Our target is the molybdopterin converting factor small subunit from Actinomycetes: MAVVTVRYWAGAKRAAGVDHEMLAADTVGRLRAVLAERPALLQLSVVASFLVDGQRAHDTTALGDGAEVDVLPPFAGG

We start from this 68-residue minibinder: SMTIEELKKLLDNLIDELGSDKSKDDVAEMKEFIHQYADFYEGKGLTTQAAIKKVMRRFMPILPFFLQ

Predicted complex (target, then binder):
Amino acid sequence: MAVVTVRYWAGAKRAAGVDHEMLAADTVGRLRAVLAERPALLQLSVVASFLVDGQRAHDTTALGDGAEVDVLPPFAGG
Amino acid sequence: SMTIEELKKLLDNLIDELGSDKSKDDVAEMKEFIHQYADFYEGKGLTTQAAIKKVMRRFMPILPFFLQ
Repeated sequence: MAVVTVRYWAGAKRAAGVDHEMLAADTVGRLRAVLAERPALLQLSVVASFLVDGQRAHDTTALGDGAEVDVLPPFAGG
Repeated sequence: SMTIEELKKLLDNLIDELGSDKSKDDVAEMKEFIHQYADFYEGKGLTTQAAIKKVMRRFMPILPFFLQ
């Protein structure tokens, strides 16, 4: 189980109420599910985009120990 | 040599141009993200040039999220 740094930006930061935290997850999809367990982050978990170590990620993207994950709000309304 | 504030202004203008068909809220979120990122790396004790480099390297990967 990887421990990763999760950073929240813009609207994601407002929803999370913190700028970062450490969470345990092996994939981006698992991380999304961890966020969804908190009511304040449920909507964010559905719409957010993720970067892993600065690169676009998908739910199947693996997370290693010490990975940096950026949680971004949706930039496109649609 | 560019300052962090000059970089933010340049990126604001670019985001406005690339997002001419986006809602004002979407444009504002993109600007807020890149401004927060710039402030974060400026605060890490980097030289201004190193901070600019990090900001630019982050801007390119997020464009597909903005343009999709």

The site spans target strands and loops, where hydrophobic W9, L51, L72 and F75 lie among charged R7, R14, R56 and D70. The binder's second helix runs from target F75 to W9, while its third covers L51 and R56. All structures and outcomes here are computed, and none has been confirmed by experiment.

## Mutant 1: Q36->L

We look first at Q36->L, and the predicted call is sharply reduced binding. Binder Q36, on helix 2, rests against target W9 and hydrogen-bonds to the A10 backbone. Leucine cannot make that bond, which may be why the mutant has no reliably predicted placement.

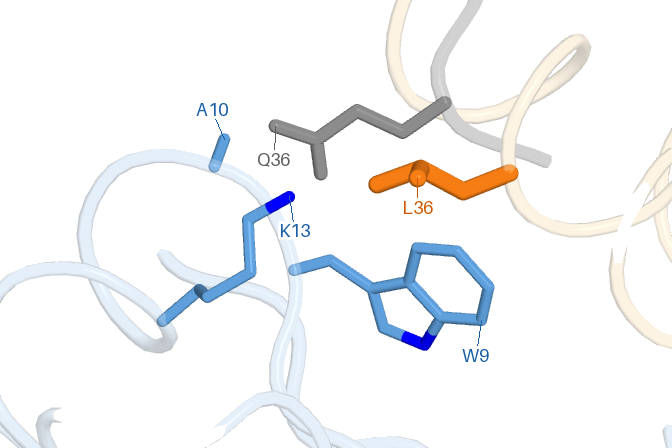
Q36->L beside target W9, A10 and K13, with the old side chain gray, the new one orange and target residues blue. The close-ups each come from a single predicted structure, whose polar contacts are dashed; the discussion ignores those that don't recur across predictions.

## Mutant 2: K22->M

K22->M leaves the binder about as sticky in the prediction. Either side chain at this loop position only grazes target A76. Binder D26 and F33 lose some contacts around target F75, at no evident cost, and we keep lysine.

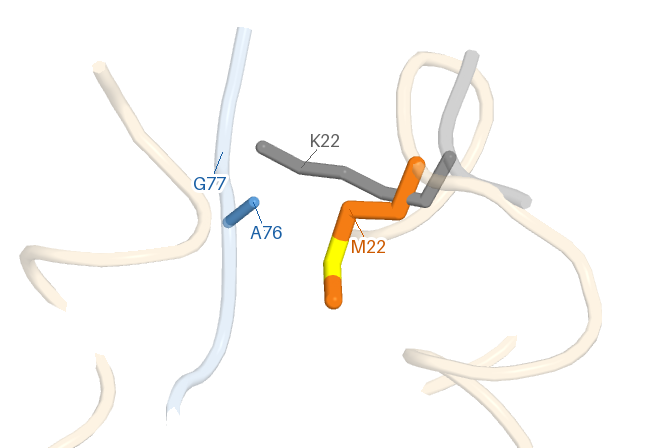
K22->M near target A76 and G77.

## Mutant 3: F40->Q

We evaluate F40->Q, which badly hurts predicted binding. Binder F40, on helix 2, lies against target R7 and W9, and with glutamine the docking becomes uncertain. An aromatic ring probably suits the flat faces of arginine and tryptophan better than a polar amide does.

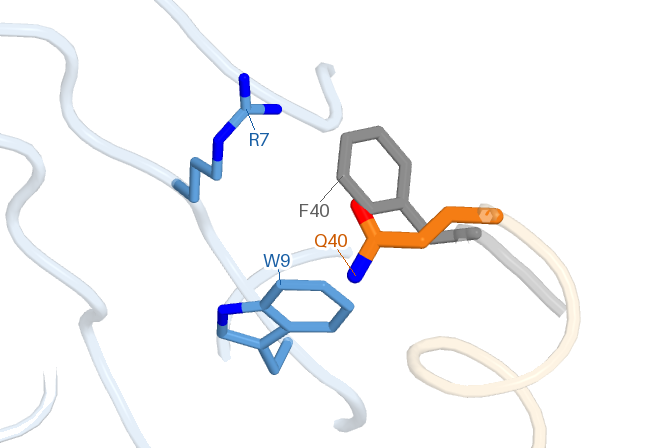
F40->Q with target R7 and W9.

## Mutant 4: F40->D

The model says F40->D greatly weakens the interface. We might expect aspartate to pair with target R7, but no dependable complex emerges. A negative charge apparently cannot replace the ring's packing on R7 and W9.

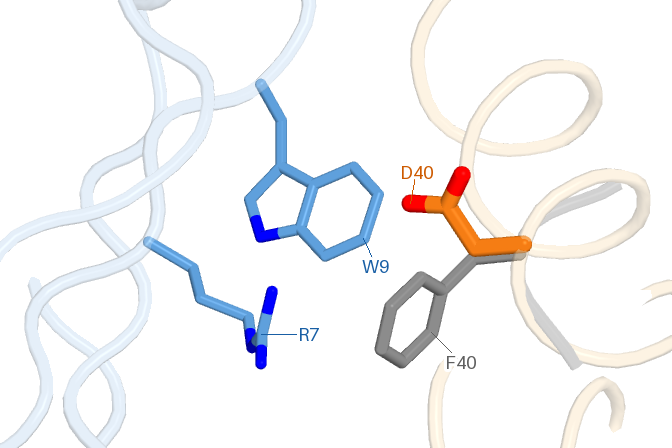
F40->D, laid onto the earlier design's pose, with target R7 and W9.

## Mutant 5: Q36->Y

In the Q36->Y mutant, the computed interaction is far weaker, and the binder's placement is unclear. Both leucine and tyrosine offer surface for target W9, so the likely missing piece is glutamine's slim amide and its bond to the target A10 backbone.

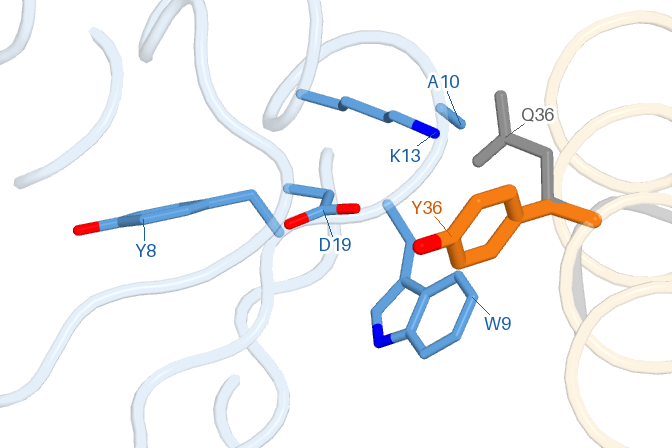
Q36->Y, overlaid on the earlier design's pose, near target W9, A10 and K13.

## Mutant 6: E32->L

For E32->L, the predicted call is a large drop in binding. Binder E32, on helix 2, touches target A10 and forms a salt bridge with R14. Leucine gives no trustworthy arrangement to inspect, but losing the charge pair is a plausible cause. The starting design remains the running best.

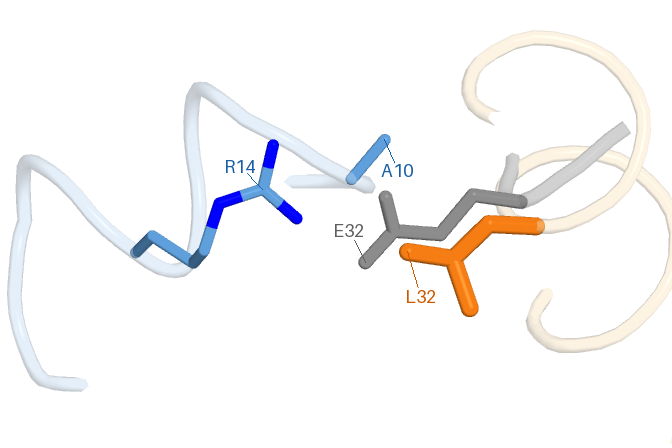
E32->L beside target A10 and R14.

## Mutant 7: F65->W

F65->W is predicted to make the binder stickier. On helix 3, tryptophan keeps phenylalanine's contacts with target S49, L51, R56 and L72, and binder I62 now meets L51 too. The larger ring may fill this patch more fully. We carry W65 forward.

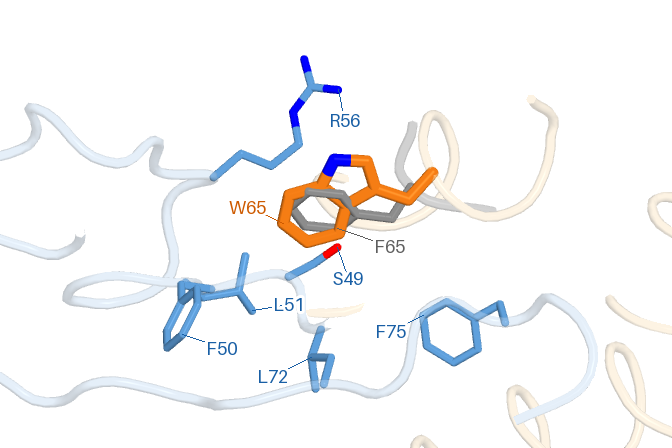
F65->W among target S49, L51, R56 and L72.

## Mutant 8: F40->R

Evaluated on that new background, F40->R hurts modelled binding. Arginine still lies against target R7 and W9, but brings its positive charge close to R7, where repulsion probably adds to the cost of losing the ring. We keep F40.

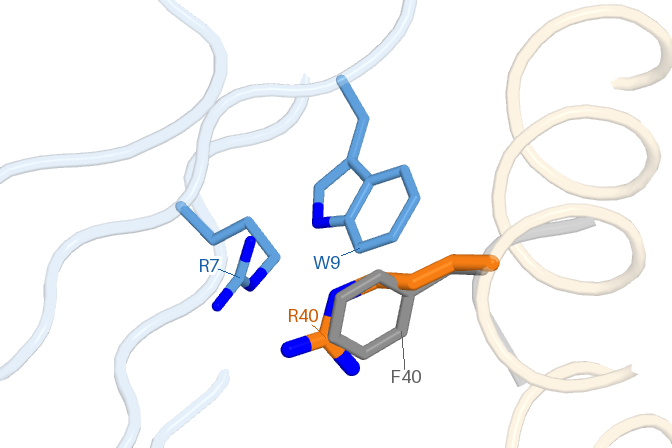
F40->R with target R7 and W9.

## Mutant 9: P61->V

The model says P61->V greatly strengthens the interface. Proline, in helix 3, only brushes target G54 and R56, whereas valine makes a backbone hydrogen bond to R56. Proline constrains the backbone and lacks an amide hydrogen, so replacing it may let this stretch settle into bonding position. V61 joins the running best.

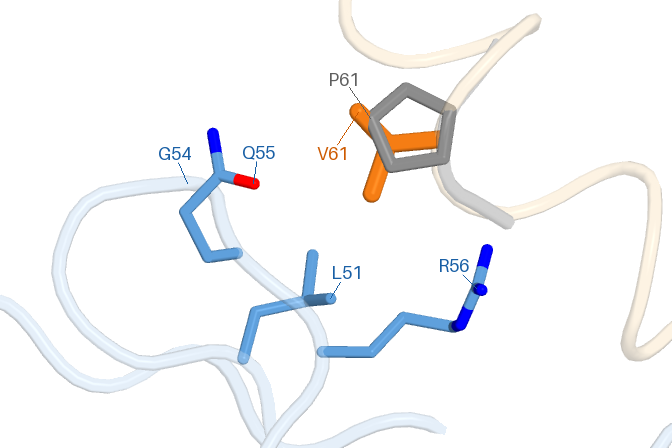
P61->V near target L51, G54, Q55 and R56.

## Mutant 10: F33->V

In the F33->V mutant, the predicted interaction is stronger. This helix 2 position trades contacts with target W9 and L72 for P73 and F75. Meanwhile, binder Y37 gains a hydrogen bond to target D70 and packs against D70 and L72, perhaps because the smaller side chain makes room. We carry V33 forward.

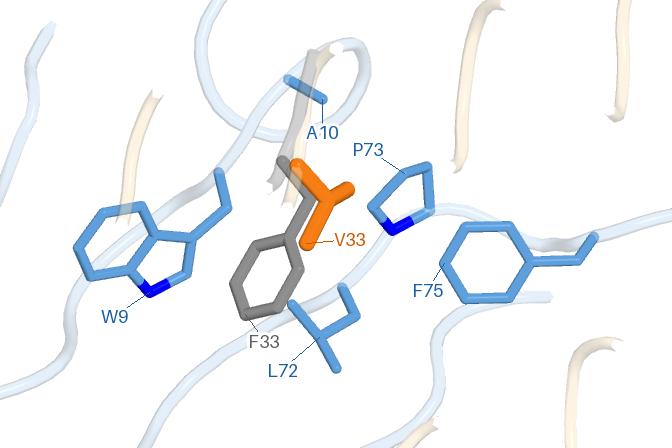
F33->V among target W9, L72, P73 and F75.

## Mutant 11: I62->V

Next is I62->V, and the predicted call is essentially no change. Shortening this helix 3 residue loosens its contact with target L51 and L72. Binder V61 takes over from R58 against target L51, which may compensate. I62 stays.

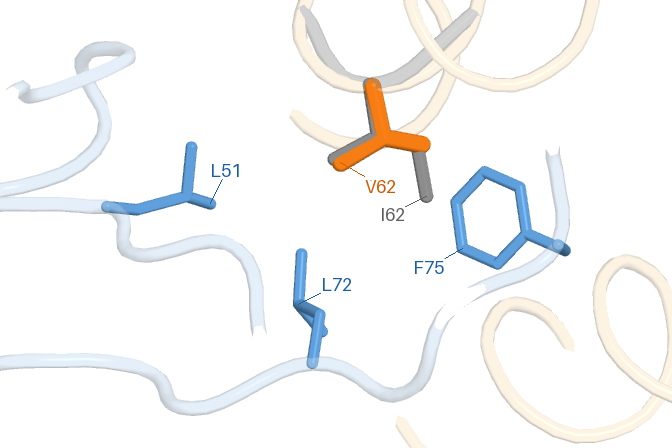
I62->V with target L51, L72 and F75.

## Mutant 12: K22->R

K22->R renders the modelled binder no more or less sticky. Lysine has no consistent target contact here, while arginine hydrogen-bonds to the backbone of target F75. A bond from a flexible loop side chain may be worth little, and we leave this swap behind.

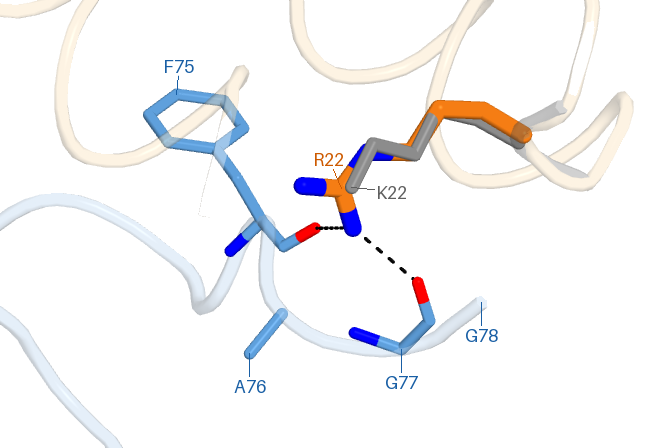
K22->R near target F75, A76, G77 and G78.

## Mutant 13: I62->M

We evaluate I62->M, which neither helps nor hurts predicted binding. Methionine keeps target L72 and exchanges L51 for F75, while binder V61 again replaces R58 against L51. The position seems tolerant of different hydrophobic shapes, and the running best is unchanged.

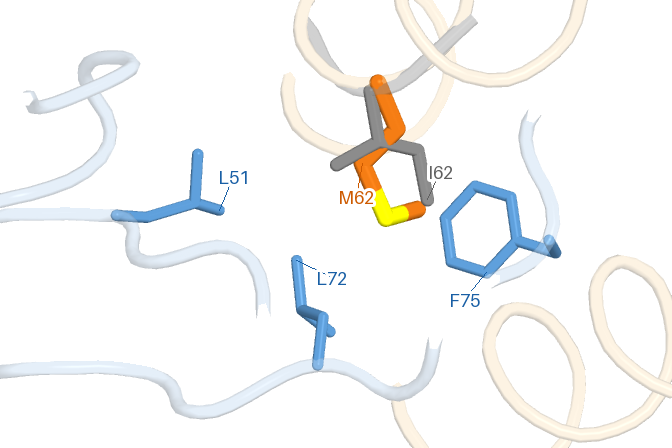
I62->M with target L51, L72 and F75.

## Mutant 14: V33->I

The model says V33->I leaves the interface about as strong. Both side chains sit against target P73 and F75. Elsewhere, binder V61 and W65 gain packing while Y37 and R58 lose some, changes that may cancel. We keep valine.

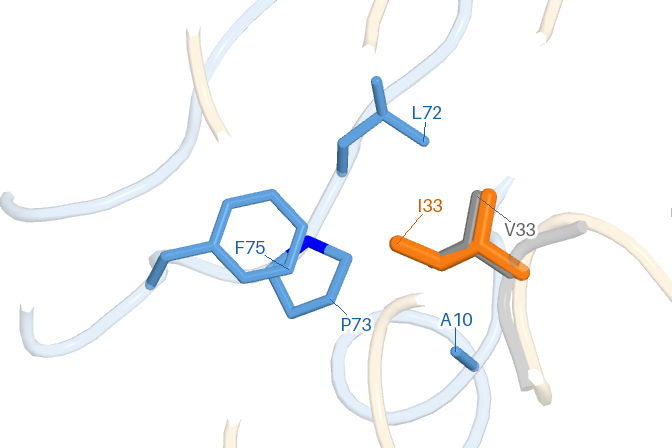
V33->I among target A10, L72, P73 and F75.

## Mutant 15: E29->Y

With E29->Y, the computed interaction weakens. Binder E29, on helix 2, forms a salt bridge with target R14 and hydrogen-bonds to the G11 backbone. Tyrosine keeps the packing on target P73 and F75, adds A10 and bonds to the P73 backbone. That apparently cannot repay the lost polar links and binder V33's lost packing, so E29 stays.

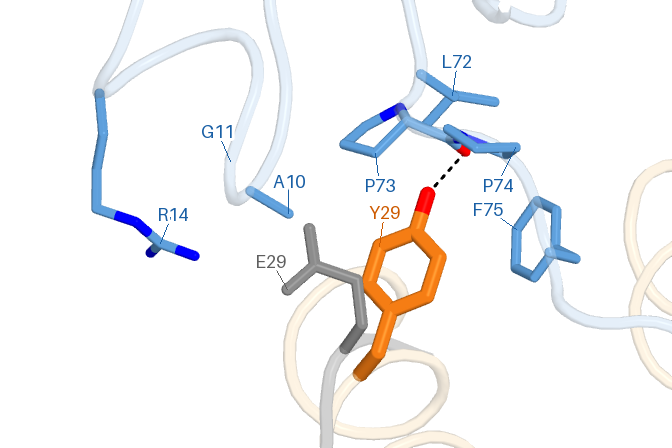
E29->Y near target A10, G11, R14, P73 and F75.

## Mutant 16: D26->V

For D26->V, the predicted call is about the same binding. Either residue, on helix 2, leans on target F75, suggesting that the charge matters little here. Binder E29 loses its own contact with that ring, and we retain D26.

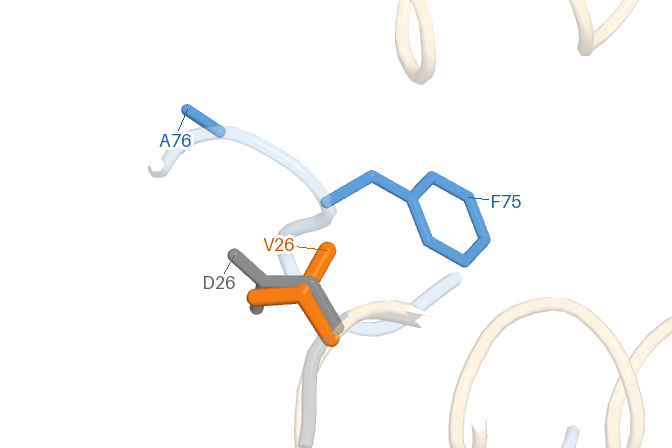
D26->V beside target F75 and A76.

## What this target wants

The best design overall carries F65->W, P61->V and F33->V, and is predicted to bind far better than the start: SMTIEELKKLLDNLIDELGSDKSKDDVAEMKEVIHQYADFYEGKGLTTQAAIKKVMRRFMVILPWFLQ

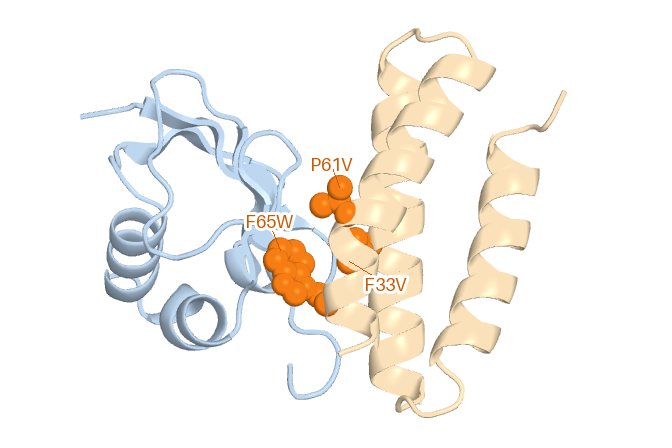
The final complex, with the target pale blue, the binder pale orange and side chains that differ from the start as orange spheres.

On binder helix 2, the predictions favor glutamates at 29 and 32 to pair with target R14, glutamine at 36 to bond with the target A10 backbone, and phenylalanine at 40 against target R7 and W9. They prefer a compact, branched hydrophobic residue at 33, with binder Y37 reaching target D70.

On helix 3, they favor tryptophan at 65 over the target's L51 and L72 patch, and valine at 61 with its backbone bond to target R56. Binder position 62 accepts isoleucine, valine or methionine, and the swaps tried at 22 and 26 make little difference.

The predictions argue against proline at 61, a bulky ring at 33, polar or charged replacements at 40, and trading the polar partners at 29, 32 and 36 for more hydrophobic surface.